# Editing a minibinder against a Metallosphaera hydrogenase maturation protease

Target, hydrogenase maturation protease from Metallosphaera: MRLIGVGNELHGDEGGRIVEDFGGLFIGPNLDAMDELMRDEDEVIVVDSAKSVRFLVLGLEEIYPGVLSYSELEEYLMRARMRGVKAKVTIVAFSRGHEGEARCFLTCLLSRRST

Starting binder: NNSRKKEAKKTLKKAKKLRKKAKDEGDKKIKKGYSVVIFVAESFIENPDDAKRLKLNVKELKKVAKHYKGKKREKFEDVIDDLKKIADSFD

Backbone model:
């Protein structure tokens, strides 16, 4: 399992950086790196900050136009679904003031997988 | 074979024109849909024997179309139908 944080640092979208506290990698807006990072994983958690949602957890099959605030991430994920990704992909999006919910989710998720 | 590749290239060109039109009109939502159509067409051109992937992707593109309305949805569905005809040609 791999945790990947995304966001455009130039627009103040750094909420995905919380993955670093959980042993994940923050790649910012560098979505080109995601194909390589996902290639050999059984499960990938993508953590994104958002402005229009409070806290949201989605599977790759639920990504359609207008679902995510980060348009480039949404387009990438839709293409990944069309390509057929082997990894189970989960997207966690949260707005400012809802970081605690995202941290709780990641803590619970990682506790289950510790075996 | 080459015929399916040629039809996919026609669809790719049409989708690129429609994406440019959507970009020029500021319609980010439908521009994104055409970017995915372009990706599906390009993927098929790279692997023109992969009928299964194309059929799955046509089905998913029809779900994407449901997020549009009116004439924009109809135009998007017309492009998907071009890909569907290519997929059906394997039967």
């Amino acid at each position: 399992m791999r945790l990947i944080g995304v966001g455009n640092e130039l627009h103040g979208d750094e909420g995905g950086r919380i993955v670093e506290d959980f042993g994940g990698l923050f790649i910012g807006p560098n979505l080109d790196a995601m194909d390589e990072l996902m290639r050999d994983e059984d499960e990938v958690i993508v953590v994104d900050s958002a402005k229009s949602v409070r806290f949201l957890v989605l599977g790759l099959e639920e990504i359609y136009p207008g679902v995510l605030s980060y348009s480039e991430l949404e387009e990438y994920l839709m293409r990944a679904r069309m390509r057929g990704v082997k990894a189970k992909v989960t997207i966690v999006a949260f707005s400012r003031g809802h970081e605690g919910e995202a941290r709780c989710f990641l803590t619970c998720l990682l506790s289950r997988r510790s075996t | 074979n080459n015929s399916r590749k040629k039809e996919a290239k026609k669809t790719l060109k049409k989708a690129k024109k429609l994406r440019k039109k959507a970009k020029d009109e500021g319609d980010k939502k439908i521009k994104k849909g055409y970017s995915v159509v372009i990706f599906v067409a390009e993927s098929f051109i790279e692997n023109p024997d992969d009928a299964k992937r194309l059929k799955l992707n046509v089905k998913e593109l029809k779900k994407v179309a449901k997020h549009y309305k009116g004439k924009k949805r109809e135009k998007f569905e017309d492009v998907i139908d071009d890909l569907k005809k290519i997929a059906d040609s394997f039967d």

All structures and outcomes here are computed predictions, plausible but untested by experiment.

## 1. His67Arg

Is His67Arg predicted to favour binding or disfavour it?

Result: It strongly disfavours it, so the starting design remains the parent, the best design so far. Binder His67, on helix 3, rests against target Tyr64. With arginine there, the binder cannot be placed reliably on the target. A compact ring may suit this spot better than a long, charged chain.

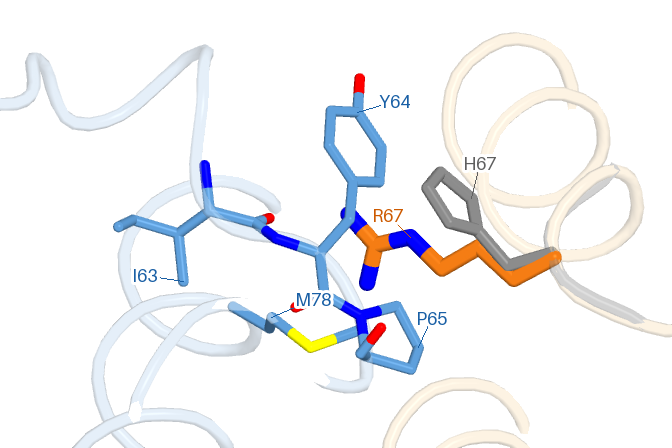
His67Arg laid onto the parent's pose near target Tyr64 and Pro65, with the old side chain gray, the new one orange and target residues blue. The close-ups each come from a single predicted structure, whose polar contacts are dashed; the description keeps to bonds found in a majority of the models.

## 2. Val64Ala

How does Val64Ala stack up against the parent on predicted binding?

Result: Far behind it, and the parent stays. Binder Val64, on helix 3, touches target Tyr64, Pro65 and Met78. The alanine design has no convincing bound arrangement, probably because a lone methyl group is too small to cover this nonpolar patch.

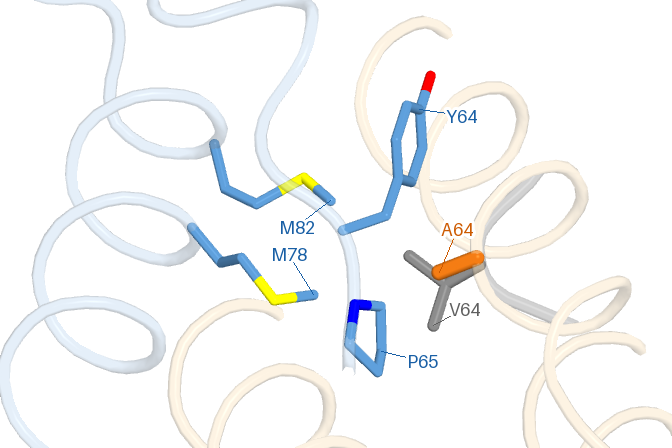
Val64Ala with target Tyr64, Pro65, Met78 and Met82.

## 3. Lys32Met

Does Lys32Met weaken predicted binding?

Result: No, it strengthens it, and this design becomes the parent. Binder Lys32, on helix 2, forms a hydrogen bond to target Ser71 and a salt bridge to Glu74, and lies against Glu74, Glu75 and Met78. Methionine gives up both polar links and nestles among target Pro65, Ser71, Glu75 and Met78. Flexible, nonpolar packing seems more useful here than charge.

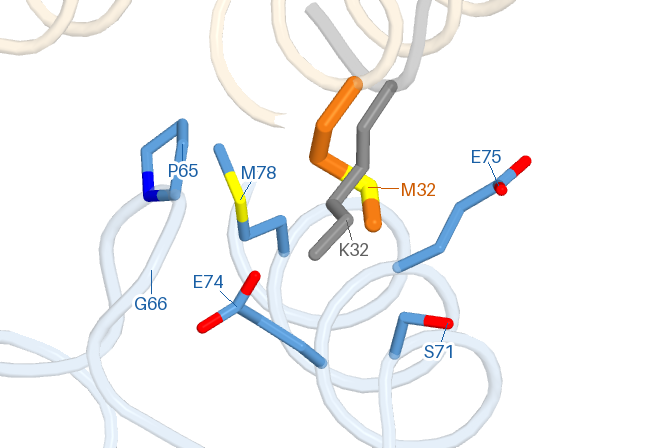
Lys32Met with target Pro65, Ser71, Glu74, Glu75 and Met78.

## 4. Arg53Gln

Is Arg53Gln predicted to be affinity-enhancing, affinity-reducing or neutral?

Result: Strongly affinity-reducing, so arginine stays. In the parent, Arg53 on helix 3 donates a hydrogen bond to the backbone of target Met82. Glutamine leaves the binder's placement uncertain. It can also donate hydrogen bonds, but may lack the reach or charge needed here.

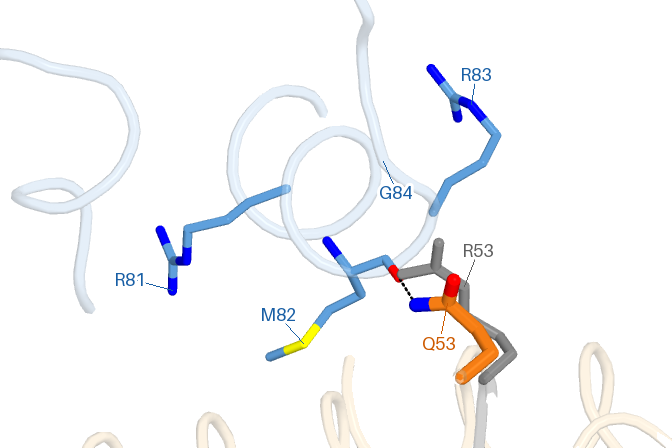
Arg53Gln with target Arg81, Met82, Arg83 and Gly84.

## 5. Val36Phe

What is the expected affinity change for Val36Phe?

Result: A decrease, and the edit is dropped. Binder Val36, on helix 2, sits against target Met78 and Met82. Phenylalanine is also hydrophobic, yet gives no dependable model of the complex, which suggests that its ring is too large for the space.

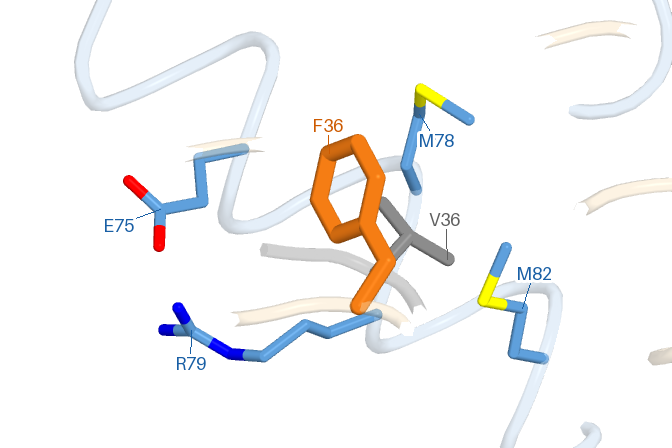
Val36Phe with target Glu75, Met78, Arg79 and Met82.

## 6. Glu60Ser

What's the computed verdict on Glu60Ser?

Result: Unfavourable, with much weaker predicted binding, so the parent stands. Binder Glu60, on helix 3, makes a salt bridge with target Arg81 and leans on Met82. With serine, no clear binding position emerges. A short, neutral side chain presumably replaces neither the charge pairing nor the packing.

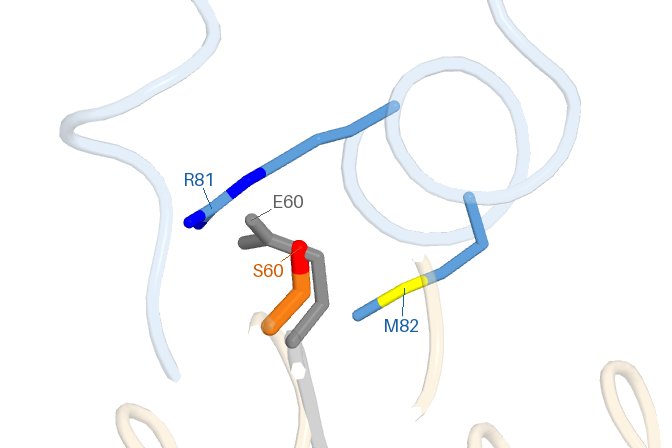
Glu60Ser with target Arg81 and Met82.

## 7. Val40Pro

Is Val40Pro expected to favour binding or disfavour it?

Result: It greatly favours it, and Pro40 joins Met32 in the parent. Both valine and proline touch target Met82 from helix 2, so the contact changes lie elsewhere. Binder Lys29 and Met32 now meet target Tyr70, leaving Pro65 and Ser71 respectively. Binder Glu60 gains a hydrogen bond to target Tyr64, while binder Asn57 loses one to the target's Met82 backbone.

Proline lacks a backbone amide hydrogen and often bends a helix. It may reseat helix 2 favourably, though the contacts alone do not explain so large a gain.

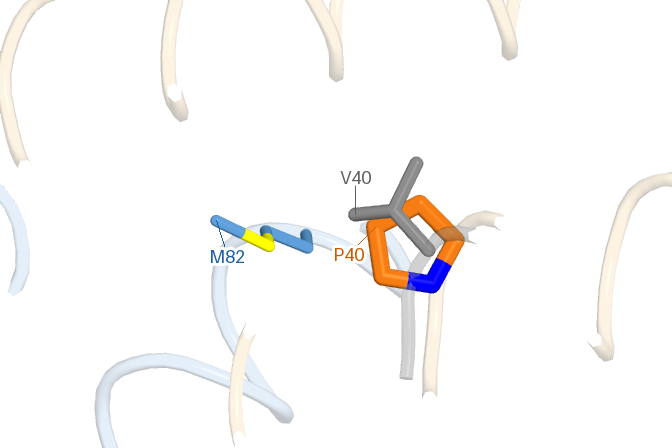
Val40Pro with target Met82.

## 8. Arg53Trp

How does Arg53Trp compare with the parent on modelled binding?

Result: Far behind it, and the edit is discarded. Tryptophan lies against target Met82 and Arg83 but loses arginine's hydrogen bond to the Met82 backbone. Binder Val64 gains contact with target Met78, while binder Phe39 parts from target Arg79. Aromatic packing appears to be a poor substitute for arginine's polar link.

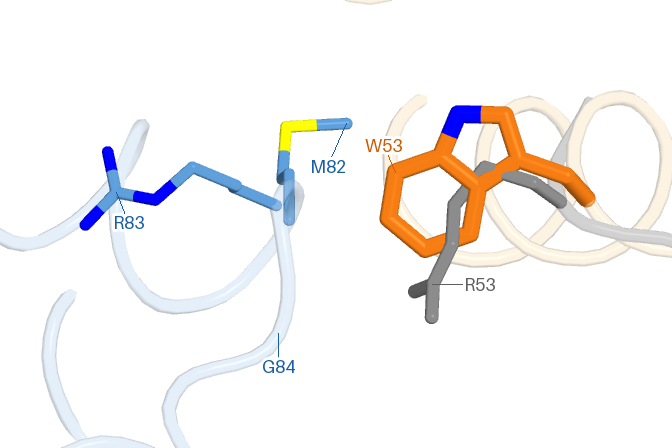
Arg53Trp with target Met82, Arg83 and Gly84.

## 9. Val64Ile

Does Val64Ile weaken predicted binding?

Result: No, it looks about the same, and valine is retained. In this parent, binder Val64 touches target Tyr64 and Pro65. Isoleucine keeps both and also reaches Met78. Together with the alanine design, this suggests that a branched nonpolar side chain matters here and that valine is already large enough.

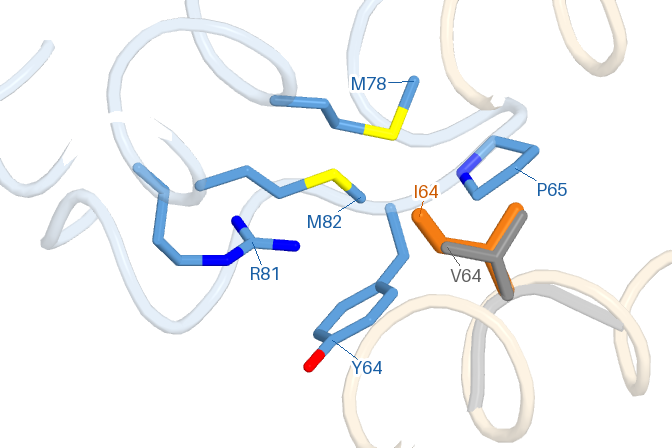
Val64Ile with target Tyr64, Pro65 and Met78.

## 10. Lys29Leu

Do the predictions class Lys29Leu as affinity-enhancing, affinity-reducing or neutral?

Result: Sharply affinity-reducing, so lysine stays. Either side chain meets target Tyr70 from helix 2, but other contacts shift. Binder Met32 loses target Met78, and binder Phe39 trades target Arg83 for Met78. The hydrogen bond to the target's Met82 backbone passes from binder Arg53 to Asn57, and binder Ser35 gains one to target Glu75. This rearrangement or the lost charge may be responsible, since the local contact offers no explanation.

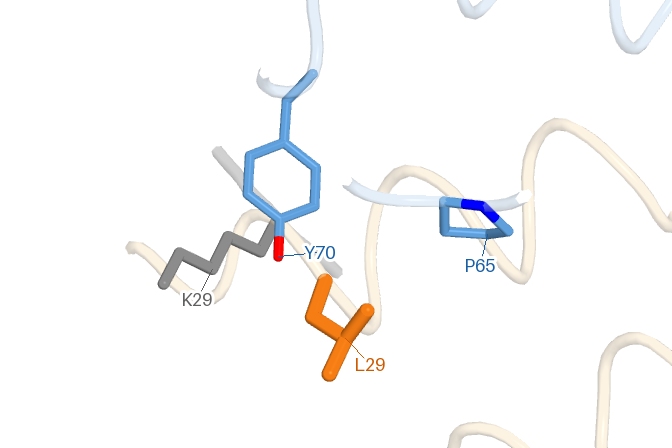
Lys29Leu with target Pro65 and Tyr70.

## 11. Leu61Ala

What affinity change is expected for Leu61Ala?

Result: A decrease, leaving the parent unchanged. Binder Leu61, on helix 3, presses against target Met82, whereas alanine makes no lasting contact. Binder Phe39 also loses target Arg83, binder Lys63 loses target Tyr64, and binder Arg53 loses its hydrogen bond. New polar links from binder Arg19, Lys31 and Ser35 to target Glu75 apparently cannot compensate.

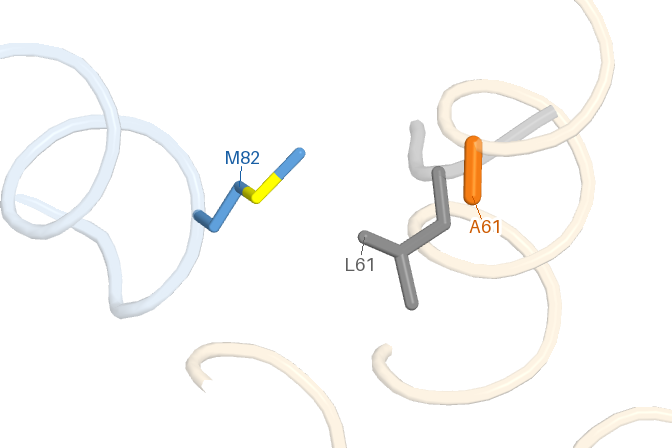
Leu61Ala with target Met82.

## 12. Arg53Asn

What's the modelled verdict on Arg53Asn?

Result: Unfavourable, with far weaker predicted binding, so Arg53 remains. Asparagine loses the hydrogen bond to the target's Met82 backbone and finds no stable partner. The design falls behind even though binder Lys31 and Ser35 engage target Glu75 and binder Val64 reaches target Met78. Glutamine, tryptophan and asparagine together point to a need for arginine's long reach and charged tip.

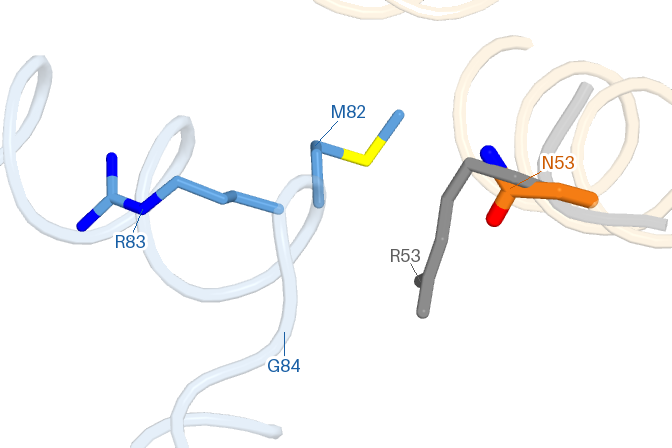
Arg53Asn with target Met82, Arg83 and Gly84.

## 13. Leu61Met

Is Leu61Met predicted to favour binding or disfavour it?

Result: It disfavours it, and leucine is kept. Although nonpolar, methionine does not maintain leucine's contact with target Met82. Binder Met32, Val36 and Phe39 also lose target Met78, Met82 and Arg83 respectively, while binder Lys31, Ser35 and Phe39 pick up target Glu75. Leucine's branched shape may support the packing in a way that neither alanine nor methionine can.

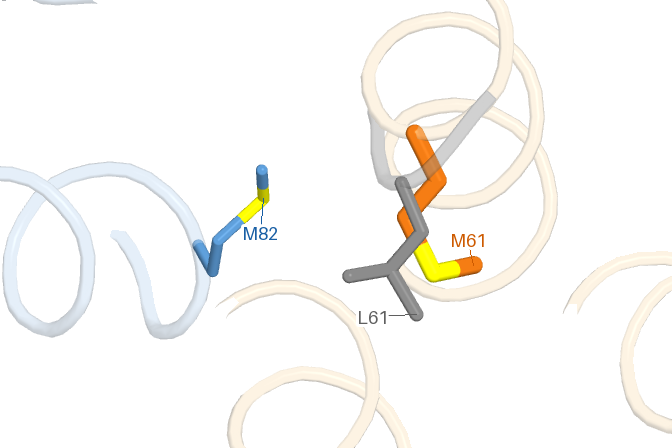
Leu61Met with target Met82.

## 14. Phe39Asp

How does Phe39Asp stack up against the parent on predicted binding?

Result: Ahead of it, and Asp39 is carried forward with Met32 and Pro40. Binder Phe39, on helix 2, lies against target Arg79, Met82 and Arg83. Aspartate gives up Met82 but forms salt bridges with both arginines, and this charge match probably explains the gain.

Binder Lys31 and Ser35 add a salt bridge and a hydrogen bond to target Glu75, though these also appear in less successful designs. Binder Arg19 comes close to target Arg79, a possible repulsion.

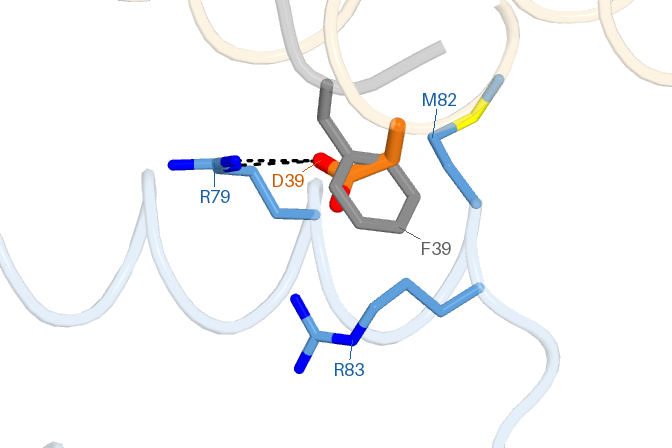
Phe39Asp with target Arg79, Met82 and Arg83.

## 15. His67Arg

On the current parent, does His67Arg weaken predicted binding?

Result: Yes, it does, and histidine stays. This time arginine preserves histidine's packing with target Tyr64 and Pro65 and adds a hydrogen bond to the Pro65 backbone. Binder Met32 also gains contact with target Pro65. These additions do not explain the decline, though immobilising a flexible, charged side chain may cost more than the new bond returns.

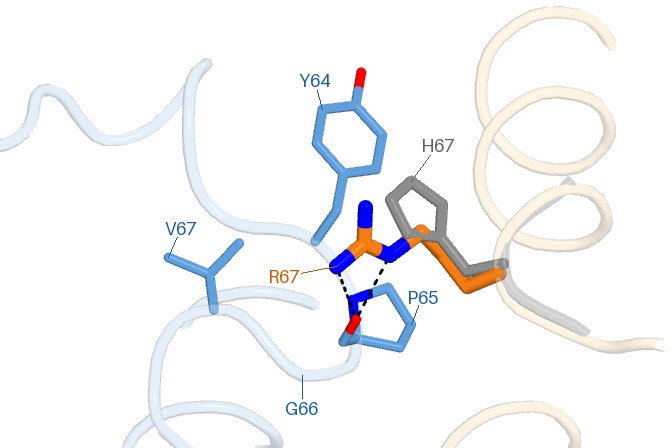
His67Arg with target Tyr64, Pro65 and Gly66.

## 16. Asn57Gln

Is Asn57Gln expected to be affinity-enhancing, affinity-reducing or neutral?

Result: Neutral, so the parent is retained. Binder Asn57, on helix 3, only grazes target Met82. Glutamine, one carbon longer, settles against that residue and hydrogen-bonds to its backbone, and binder Asp39 now touches it too. The extra contacts bring no clear predicted benefit.

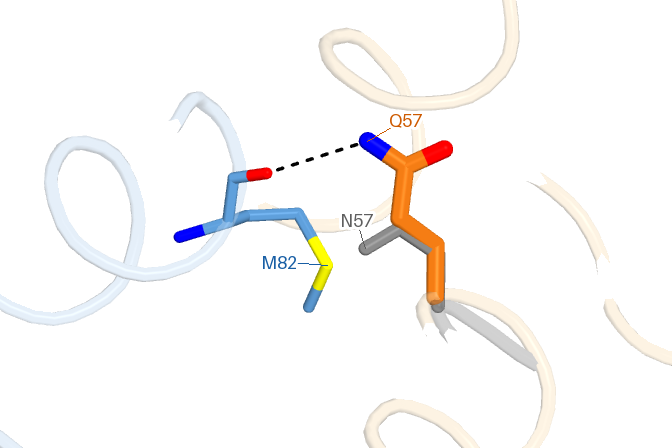
Asn57Gln with target Met82.

## 17. Val36His

What is the expected affinity change for Val36His?

Result: A large decrease, and the edit is rejected. Binder Val36 fits against target Met78 and Met82, whereas the histidine design cannot be positioned with confidence. Like phenylalanine, histidine probably crowds the site, and its polarity may be a further handicap beside the methionines.

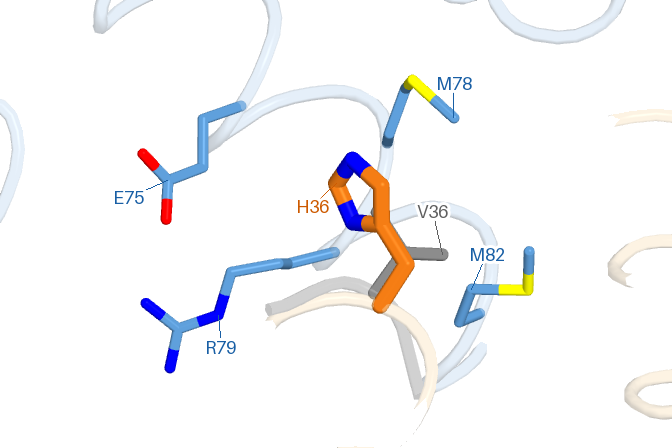
Val36His with target Glu75, Met78, Arg79 and Met82.

## The final design and what this target wants

The best design is design 14, which carries Lys32Met/Phe39Asp/Val40Pro and is predicted to bind far better than the starting binder.

Final binder: NNSRKKEAKKTLKKAKKLRKKAKDEGDKKIKMGYSVVIDPAESFIENPDDAKRLKLNVKELKKVAKHYKGKKREKFEDVIDDLKKIADSFD

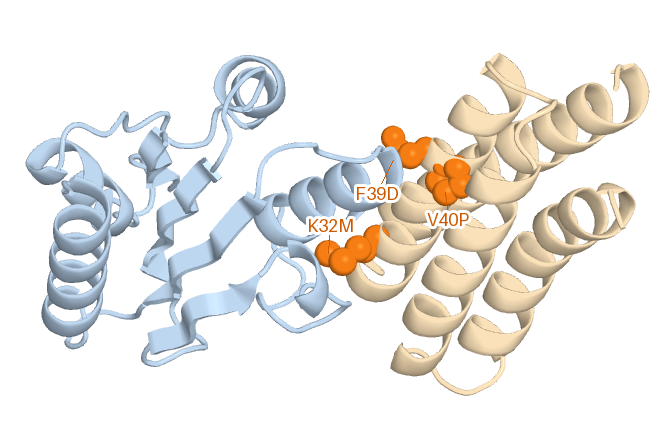
The whole final complex, with the target pale blue, the binder pale orange and the Lys32Met/Phe39Asp/Val40Pro side chains as orange spheres.

The predictions favour closely fitted nonpolar side chains against target Met78 and Met82: flexible methionine at binder position 32, small valine at 36 and branched leucine at 61. Proline is strongly preferred to valine at 40, perhaps for its effect on helix shape. Against target Tyr64 and Pro65, they favour valine or isoleucine at binder position 64 and histidine at 67. Beside target Tyr70, lysine fares much better than leucine at binder position 29.

Around this patch, the predictions favour complementary charges and well-placed hydrogen bonds. Binder Asp39 pairs with target Arg79 and Arg83, binder Glu60 pairs with target Arg81, and binder Arg53 reaches the target backbone at Met82 and Arg83. Binder Arg19, Lys31 and Ser35 engage target Glu75, although no edit tests their value directly.

In the binder, the predictions argue against bulky rings at 36, shortened side chains at 53, 60, 61 or 64, tryptophan at 53, methionine at 61 and arginine at 67. Added contacts alone are a poor guide, since those made at 57, 64 and 67 do not improve predicted binding.